# Mutational analysis of a minibinder against a DUF992 domain-containing protein

An aspartate on a strand of the target, a DUF992 domain-containing protein from Methylobacteriaceae, stood out as the acidic residue of a site rich in glycine and proline. A helical minibinder of 79 residues was modelled against this site.

Target sequence: MALAVLASPVLADTPRPAPGLYCPVGGEAAMPISVQPGGGMGIDGLDCSTVDLAGGRARSGACYANGGSIVDLDVDLVVRPDGDLVHNGIRFRRHPGRPPCP

Starting binder: MDPADRALRLLLRLYAWRMPTEDDIDEKADFLVEHPGRLDIERAEEIAREEFQVDDPNDEFYELIERVRDRVAEKEAAQ

Here is the predicted structure of the unmutated complex.
Amino acid sequence: MALAVLASPVLADTPRPAPGLYCPVGGEAAMPISVQPGGGMGIDGLDCSTVDLAGGRARSGACYANGGSIVDLDVDLVVRPDGDLVHNGIRFRRHPGRPPCP
Amino acid sequence: MDPADRALRLLLRLYAWRMPTEDDIDEKADFLVEHPGRLDIERAEEIAREEFQVDDPNDEFYELIERVRDRVAEKEAAQ
Repeated sequence: MALAVLASPVLADTPRPAPGLYCPVGGEAAMPISVQPGGGMGIDGLDCSTVDLAGGRARSGACYANGGSIVDLDVDLVVRPDGDLVHNGIRFRRHPGRPPCP
Repeated sequence: MDPADRALRLLLRLYAWRMPTEDDIDEKADFLVEHPGRLDIERAEEIAREEFQVDDPNDEFYELIERVRDRVAEKEAAQ
């Protein structure tokens, strides 16, 4: 009764994370995630021109690998209410400054 | 879809992770020789704004772009 239900905020129904560079927050040596304004994403070393975010998954059939080949993407990606991303158990936060990630 | 844009995005995402090595630069230059496109500073700045939301890149950014352009020119001259 006196639990989170009383403080259940209505989450903004925004399917896309804010554009920018997302860096690991726990000191992990993980590759950063990039979110483009038009819905594209850099993740796992792929350049994805559009990514569908649903159900804690990031899916795309329009990703390009380092050699220029087209690669399907289907990976875990959670957009947290605070704007952080979670991927492969690693939490990423939007970096306000210049690259590289700290 | 412009292959040079894709190569620049992949290079800049690597730079966001760690400073690219000469092998990384060589690999990107090989790709750009096989897939020619514009590799100019103005376009690189536009991509950095998209990728990082940054308007004022540092000297290392410009040095990186210059090194890639030089390596492409070197490889093209050797063909």

All structures and mutational effects were computationally predicted, not measured. In the starting model, binder helix 1 ran past the target's aspartate, D47, while helix 2 met target N66. Helix 3 and the following loop reached target S34, Q36, R98 and P99. Each mutant was made from and compared with the best design so far, termed the parent.

## Mutant 1: R13N+A16Y

In helix 1, binder R13 formed a salt bridge with target D47, hydrogen-bonded to the L46 backbone and lay against S34 and G42. Binder A16 touched target L21 and shared a backbone hydrogen bond with C101. R13N+A16Y behaved in the prediction as a compromised binder. It could not be placed reliably on the target, so lost charge and added bulk both remained possible causes.

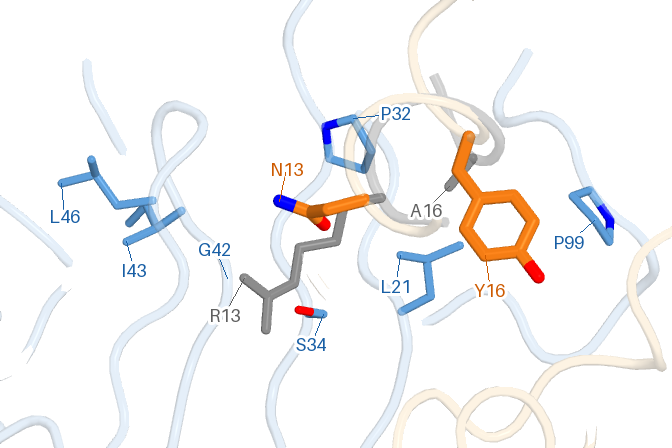
R13N+A16Y, with old side chains in gray, new ones in orange and target residues, including L21, S34 and L46, in blue. Each close-up shows one of several predicted models, with close polar atoms joined by dashes; the text follows the consensus of the predictions, so the two can differ.

## Mutant 2: A16I

Binder A16, beside target L21 and C101, was next changed alone. A16I yielded a looser predicted binder, with no dependable bound arrangement. The position may have room only for a small side chain.

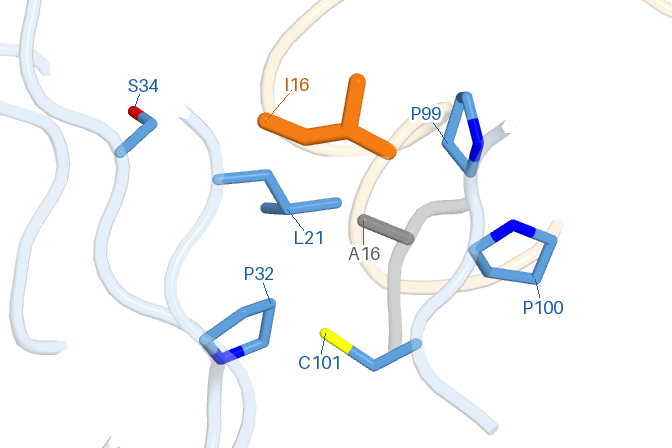
A16I with target L21, P32, S34 and P99 to C101.

## Mutant 3: Y15W

Binder Y15, in helix 1, rested on target P99. When Y15W was evaluated, the result was a looser predicted binder than the parent. Its placement was uncertain, but the larger indole may have fitted the proline surface poorly.

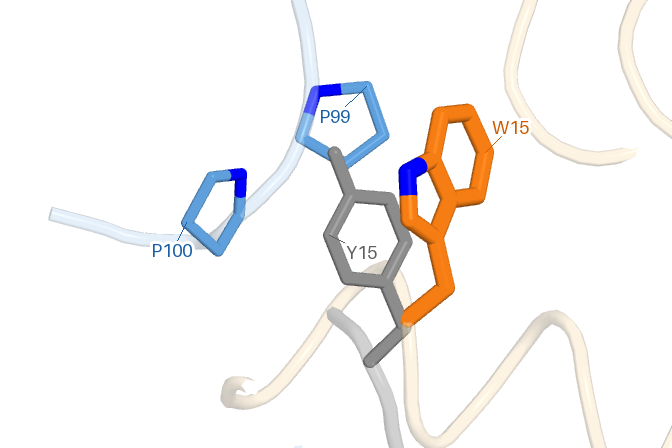
Y15W with target P99 and P100.

## Mutant 4: Y15V

The same tyrosine over target P99 was replaced by a short, branched residue. Introducing Y15V was predicted to lower binding, again without a reliable complex. The failure of both larger and smaller replacements suggested a preference for tyrosine's shape.

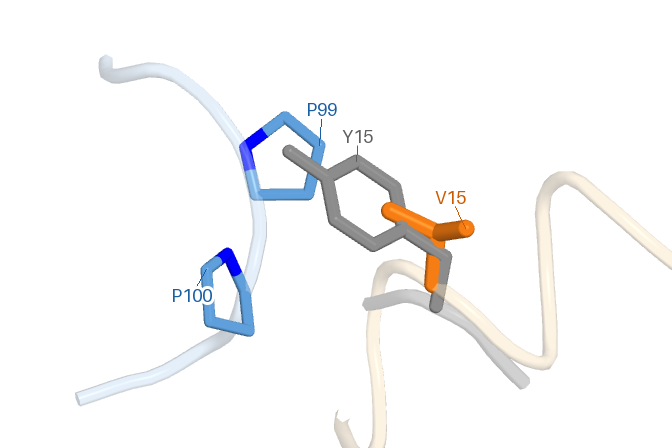
Y15V with target P99 and P100.

## Mutant 5: D56M

Binder D56, in the loop after helix 3, held target R98 through a salt bridge and a backbone hydrogen bond. D56M left the design an about equally good binder in the model, and the parent was retained. Methionine made no stable target contact, implying that the ion pair contributed little, as is common for exposed charges.

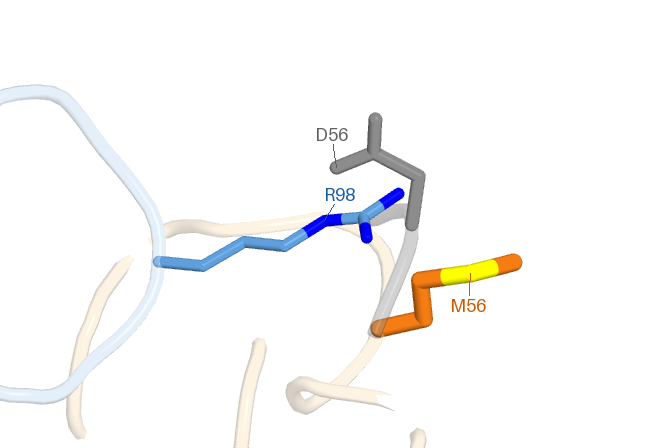
D56M with target R98.

## Mutant 6: R6H+H35N

Binder R6, in helix 1, formed a salt bridge with target D47 and leaned on Y64, whereas the binder's loop residue H35 had no stable target contact. After R6H+H35N, the binder was expected to bind far more tightly, and it became the parent.

H6 lay against target D47 and Y64, hydrogen-bonding to D47 and the A65 backbone, and binder M1 also reached Y64. N35 remained unengaged. The compact, polar ring of histidine offered a plausible explanation, although the mutations were not tested separately.

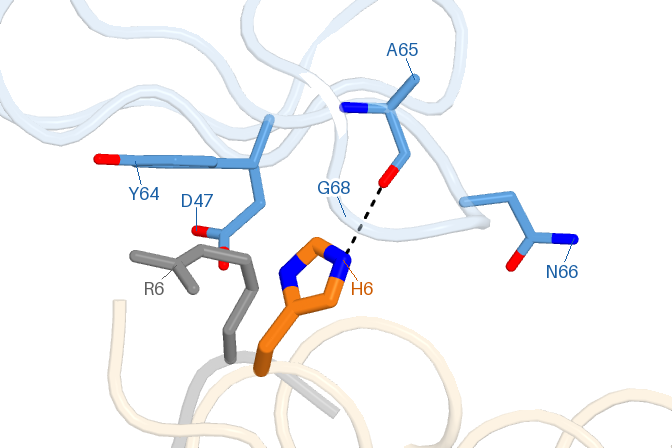
R6H with target D47, Y64, A65, N66 and G68.

## Mutant 7: Y15W

In the new parent, binder Y15 covered target P99 and P100. Applied here, Y15W yielded a looser predicted binder. Tryptophan kept only P99, supporting the inference that tyrosine better matched these prolines. Added contacts at the binder's N terminus did not compensate.

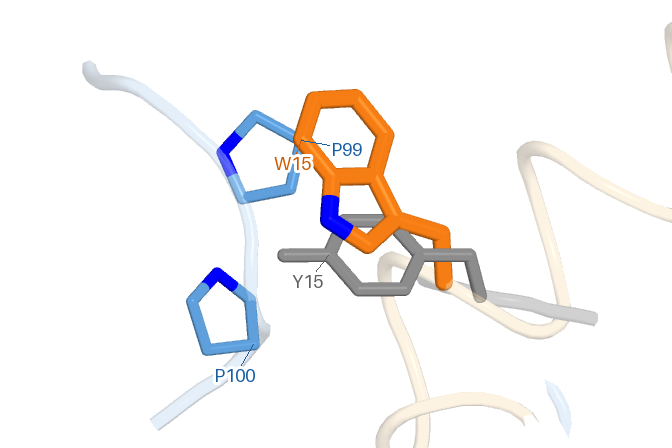
Y15W beside target P99 and P100.

## Mutant 8: E76R

Binder E76, in helix 4, lay away from the target. The charge reversal E76R was evaluated and gave looser predicted binding than the parent. Arginine did not engage the target either. Small shifts elsewhere, including the separation of binder F52 from target S34, did not clearly explain the result.

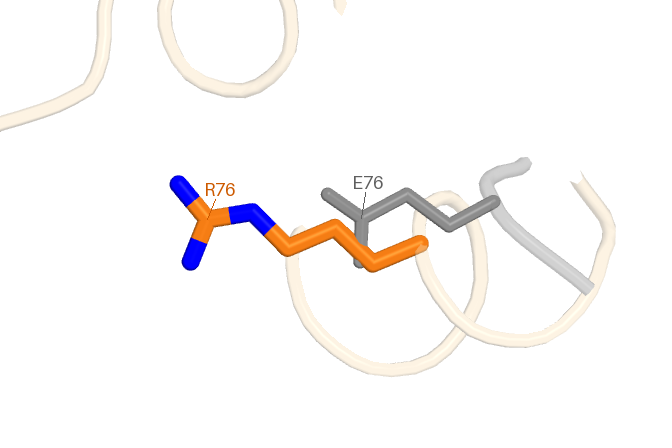
E76R, with no target residue near enough to draw.

## Mutant 9: M19P

Binder M19, in the loop after helix 1, had no persistent target contact. Introducing M19P lowered predicted binding. The contacts were unchanged and gave no explanation, although proline may have constrained the loop unfavorably.

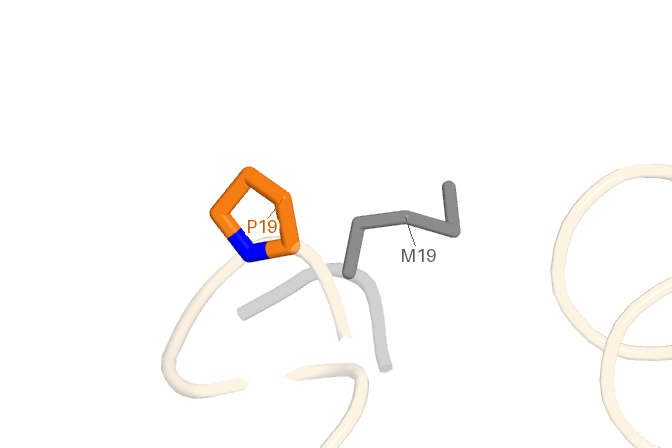
M19P, with no target residue within drawing range.

## Mutant 10: H6F

Binder H6 hydrogen-bonded to target D47 and the A65 backbone while touching Y64. H6F left the design a far weaker predicted binder. Phenylalanine contacted target D47, Y64 and G68 but could not make those hydrogen bonds, and binder R13 and W17 each lost a bond to the target backbone. A ring without polar groups was apparently insufficient beside the carboxylate.

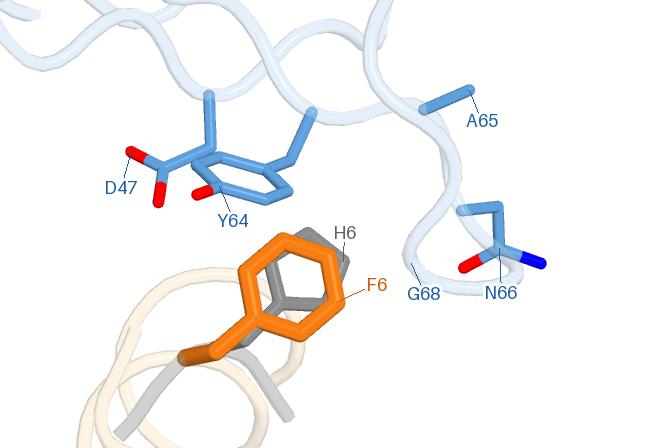
H6F with target D47, Y64, A65, N66 and G68.

## Mutant 11: E51I

Binder E51, in helix 3, lay against target Q36. After E51I, the binder was expected to bind more loosely. Isoleucine only grazed target G20, L21, S34 and Q36. A branched hydrocarbon was probably a poor partner for the polar serine and glutamine.

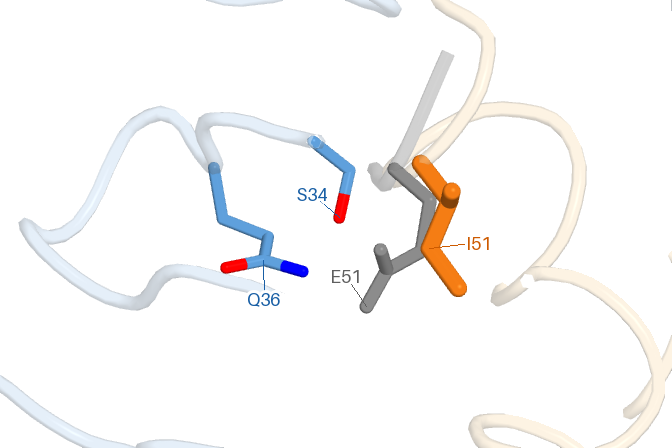
E51I with target S34 and Q36.

## Mutant 12: E50D+N58H

Binder E50, in helix 3, made marginal contact with target P37, as did the binder's loop residue N58 with target R98 and P99. E50D+N58H behaved in the prediction as roughly equivalent to the parent and was not adopted. D50 still only brushed P37, while H58 lay against R98 and hydrogen-bonded to it. Binder H6 lost its bond to target A65, so gains and losses may have cancelled.

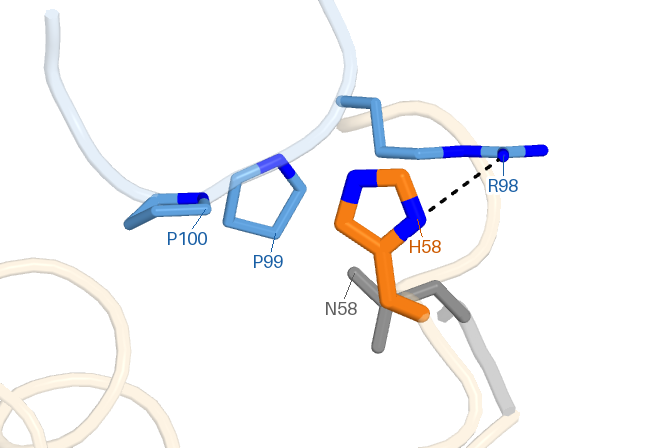
N58H, from the double mutant, with target R98, P99 and P100.

## Mutant 13: N58H

Binder N58, at the fringe of target R98 and P99, was then mutated alone. N58H yielded a tighter predicted binder, which became the parent. Histidine settled against R98, and binder E51 regained a backbone hydrogen bond to target S34. The ring probably offered the arginine a broader surface than asparagine had, and the comparison suggested that E50D had offset this benefit.

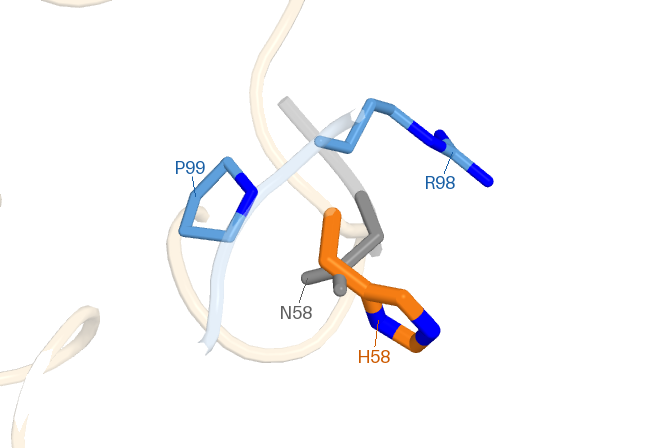
N58H with target R98 and P99.

## Mutant 14: E51N

Binder E51 now hydrogen-bonded to target S34 and Q36. On evaluation, E51N was a looser predicted binder than the parent. Asparagine kept Q36 but not S34, and binder R13 shifted from target D47 toward M31 and P32, losing its salt bridge. Together with E51I, this suggested that glutamate's reach or charge mattered beyond simple polarity.

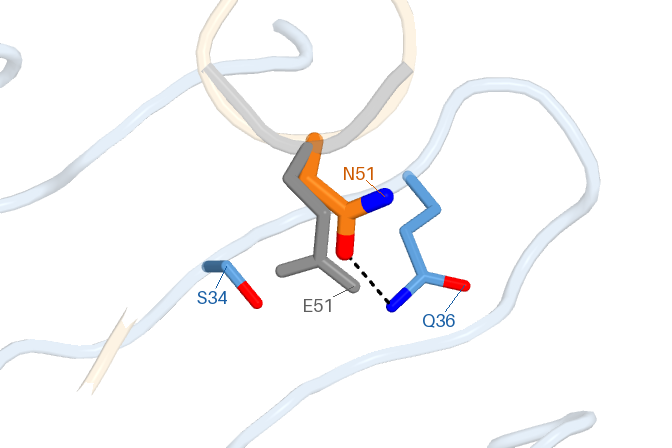
E51N with target S34 and Q36.

## Mutant 15: M1R+K28A

The binder's N-terminal M1 touched target Y64, and its K28, in helix 2, hydrogen-bonded to target N66. Introducing M1R+K28A was predicted to lower binding sharply. A28 lost the contact with N66. R1 touched target S49 and formed a salt bridge with D47, while binder R13 lost its own. Competition for the aspartate, the missing hydrogen bond or both could have been responsible.

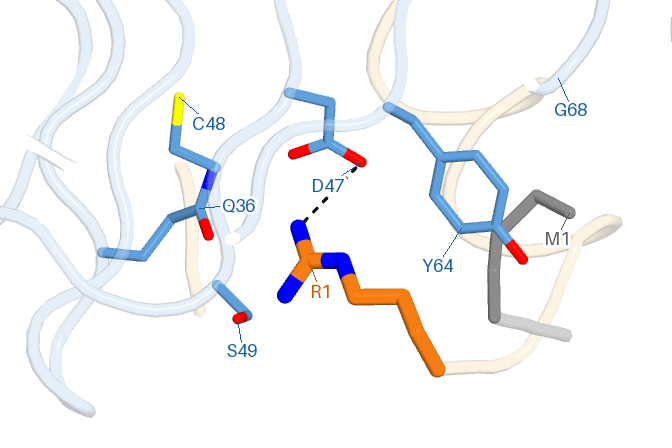
M1R with target residues including D47, S49 and Y64.

## Mutant 16: W17Q

Binder W17, in helix 1, spread over target A30, M31 and P32 and hydrogen-bonded to the A29 backbone. W17Q left the design a far weaker binder in the model. Glutamine preserved the hydrogen bond and touched A30 and P32, but not M31. Although other helix 1 residues picked up that methionine, they apparently could not replace the broad nonpolar face of the indole.

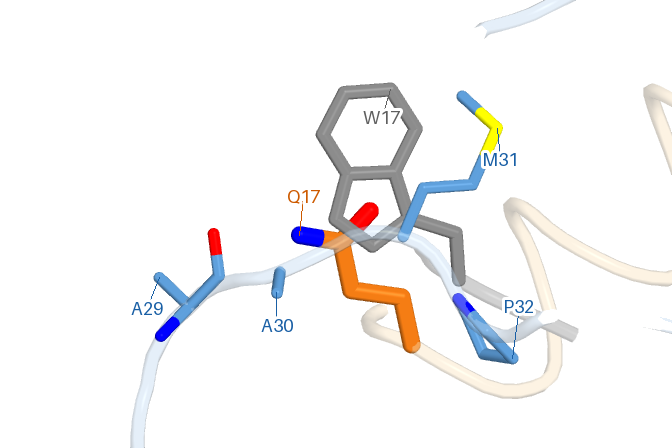
W17Q with target A29, A30, M31 and P32.

## Mutant 17: F31Y+F52Y

Binder F31, in helix 2, lay on target G67, and binder F52, in helix 3, contacted target L21 and P99. After F31Y+F52Y, the binder was expected to bind far more loosely. Y31 kept G67 and added G68, whereas Y52 left its nonpolar partners for target S34. The salt bridge from binder R13 to target D47 also disappeared. A hydroxyl may have been poorly tolerated at position 52, but neither mutation was isolated.

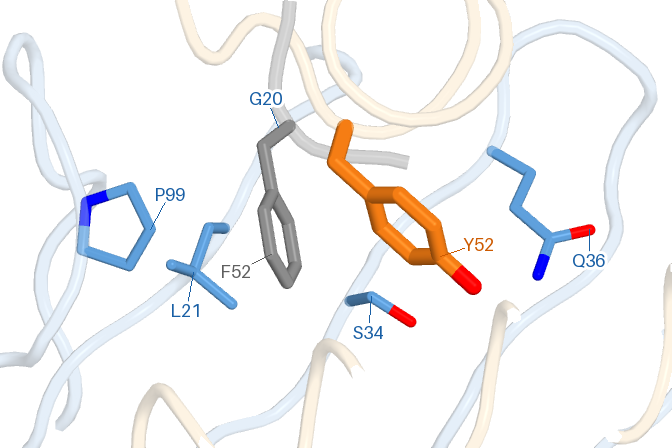
F52Y with target G20, L21, S34, Q36 and P99.

## Mutant 18: A48Y

Binder A48, in helix 3, had no lasting contact with the target. A48Y behaved as an improved binder in the prediction and became the parent. Tyrosine reached target P99, joining binder Y15 and F52 around it. Aromatic faces pair well with proline rings, which probably explained the gain, even as binder R13 lost its hydrogen bond to target L46.

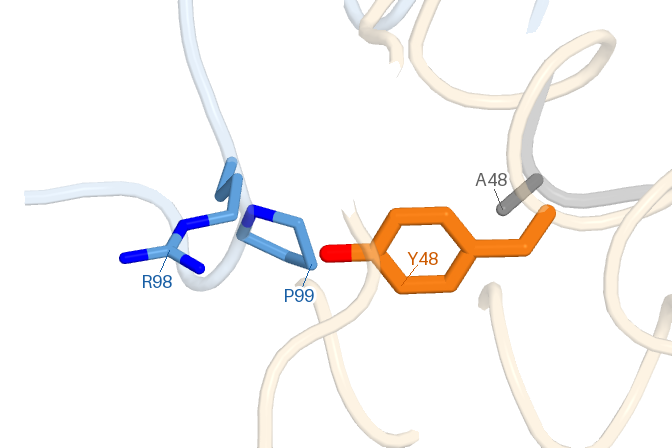
A48Y with target R98 and P99.

## Final design and target preferences

The best design carried R6H+H35N+A48Y+N58H. Its interface was modelled with confidence, and its predicted binding was far better than that of the starting binder.

Final binder: MDPADHALRLLLRLYAWRMPTEDDIDEKADFLVENPGRLDIERAEEIYREEFQVDDPHDEFYELIERVRDRVAEKEAAQ

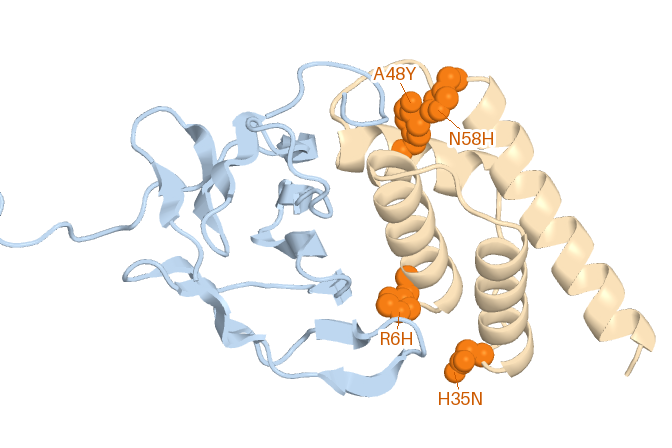
The final complex, with the target in pale blue, the binder in pale orange and side chains differing from the start as orange spheres.

At the polar parts of the site, the predictions favored well-placed hydrogen-bonding side chains: histidine at binder position 6 and probably arginine at 13 for target D47, and glutamate at 51 for target S34 and Q36. At the proline-containing loops they favored rings, with binder W17 over target A30 to P32, binder Y15, Y48 and F52 around target P99, and binder H58 against target R98. Binder position 16, beside target L21, fared best as a small alanine.

The predictions disfavored a purely nonpolar ring at binder position 6, added bulk at 16, resizing the aromatic residues at 15 and 17, and a shorter or nonpolar residue at 51. Double mutants argued more tentatively against an N-terminal arginine competing for target D47, removal of binder K28 and a hydroxyl at 52. Proline at 19 and arginine at 76 were also disfavored, although neither binder position made stable contact with the target.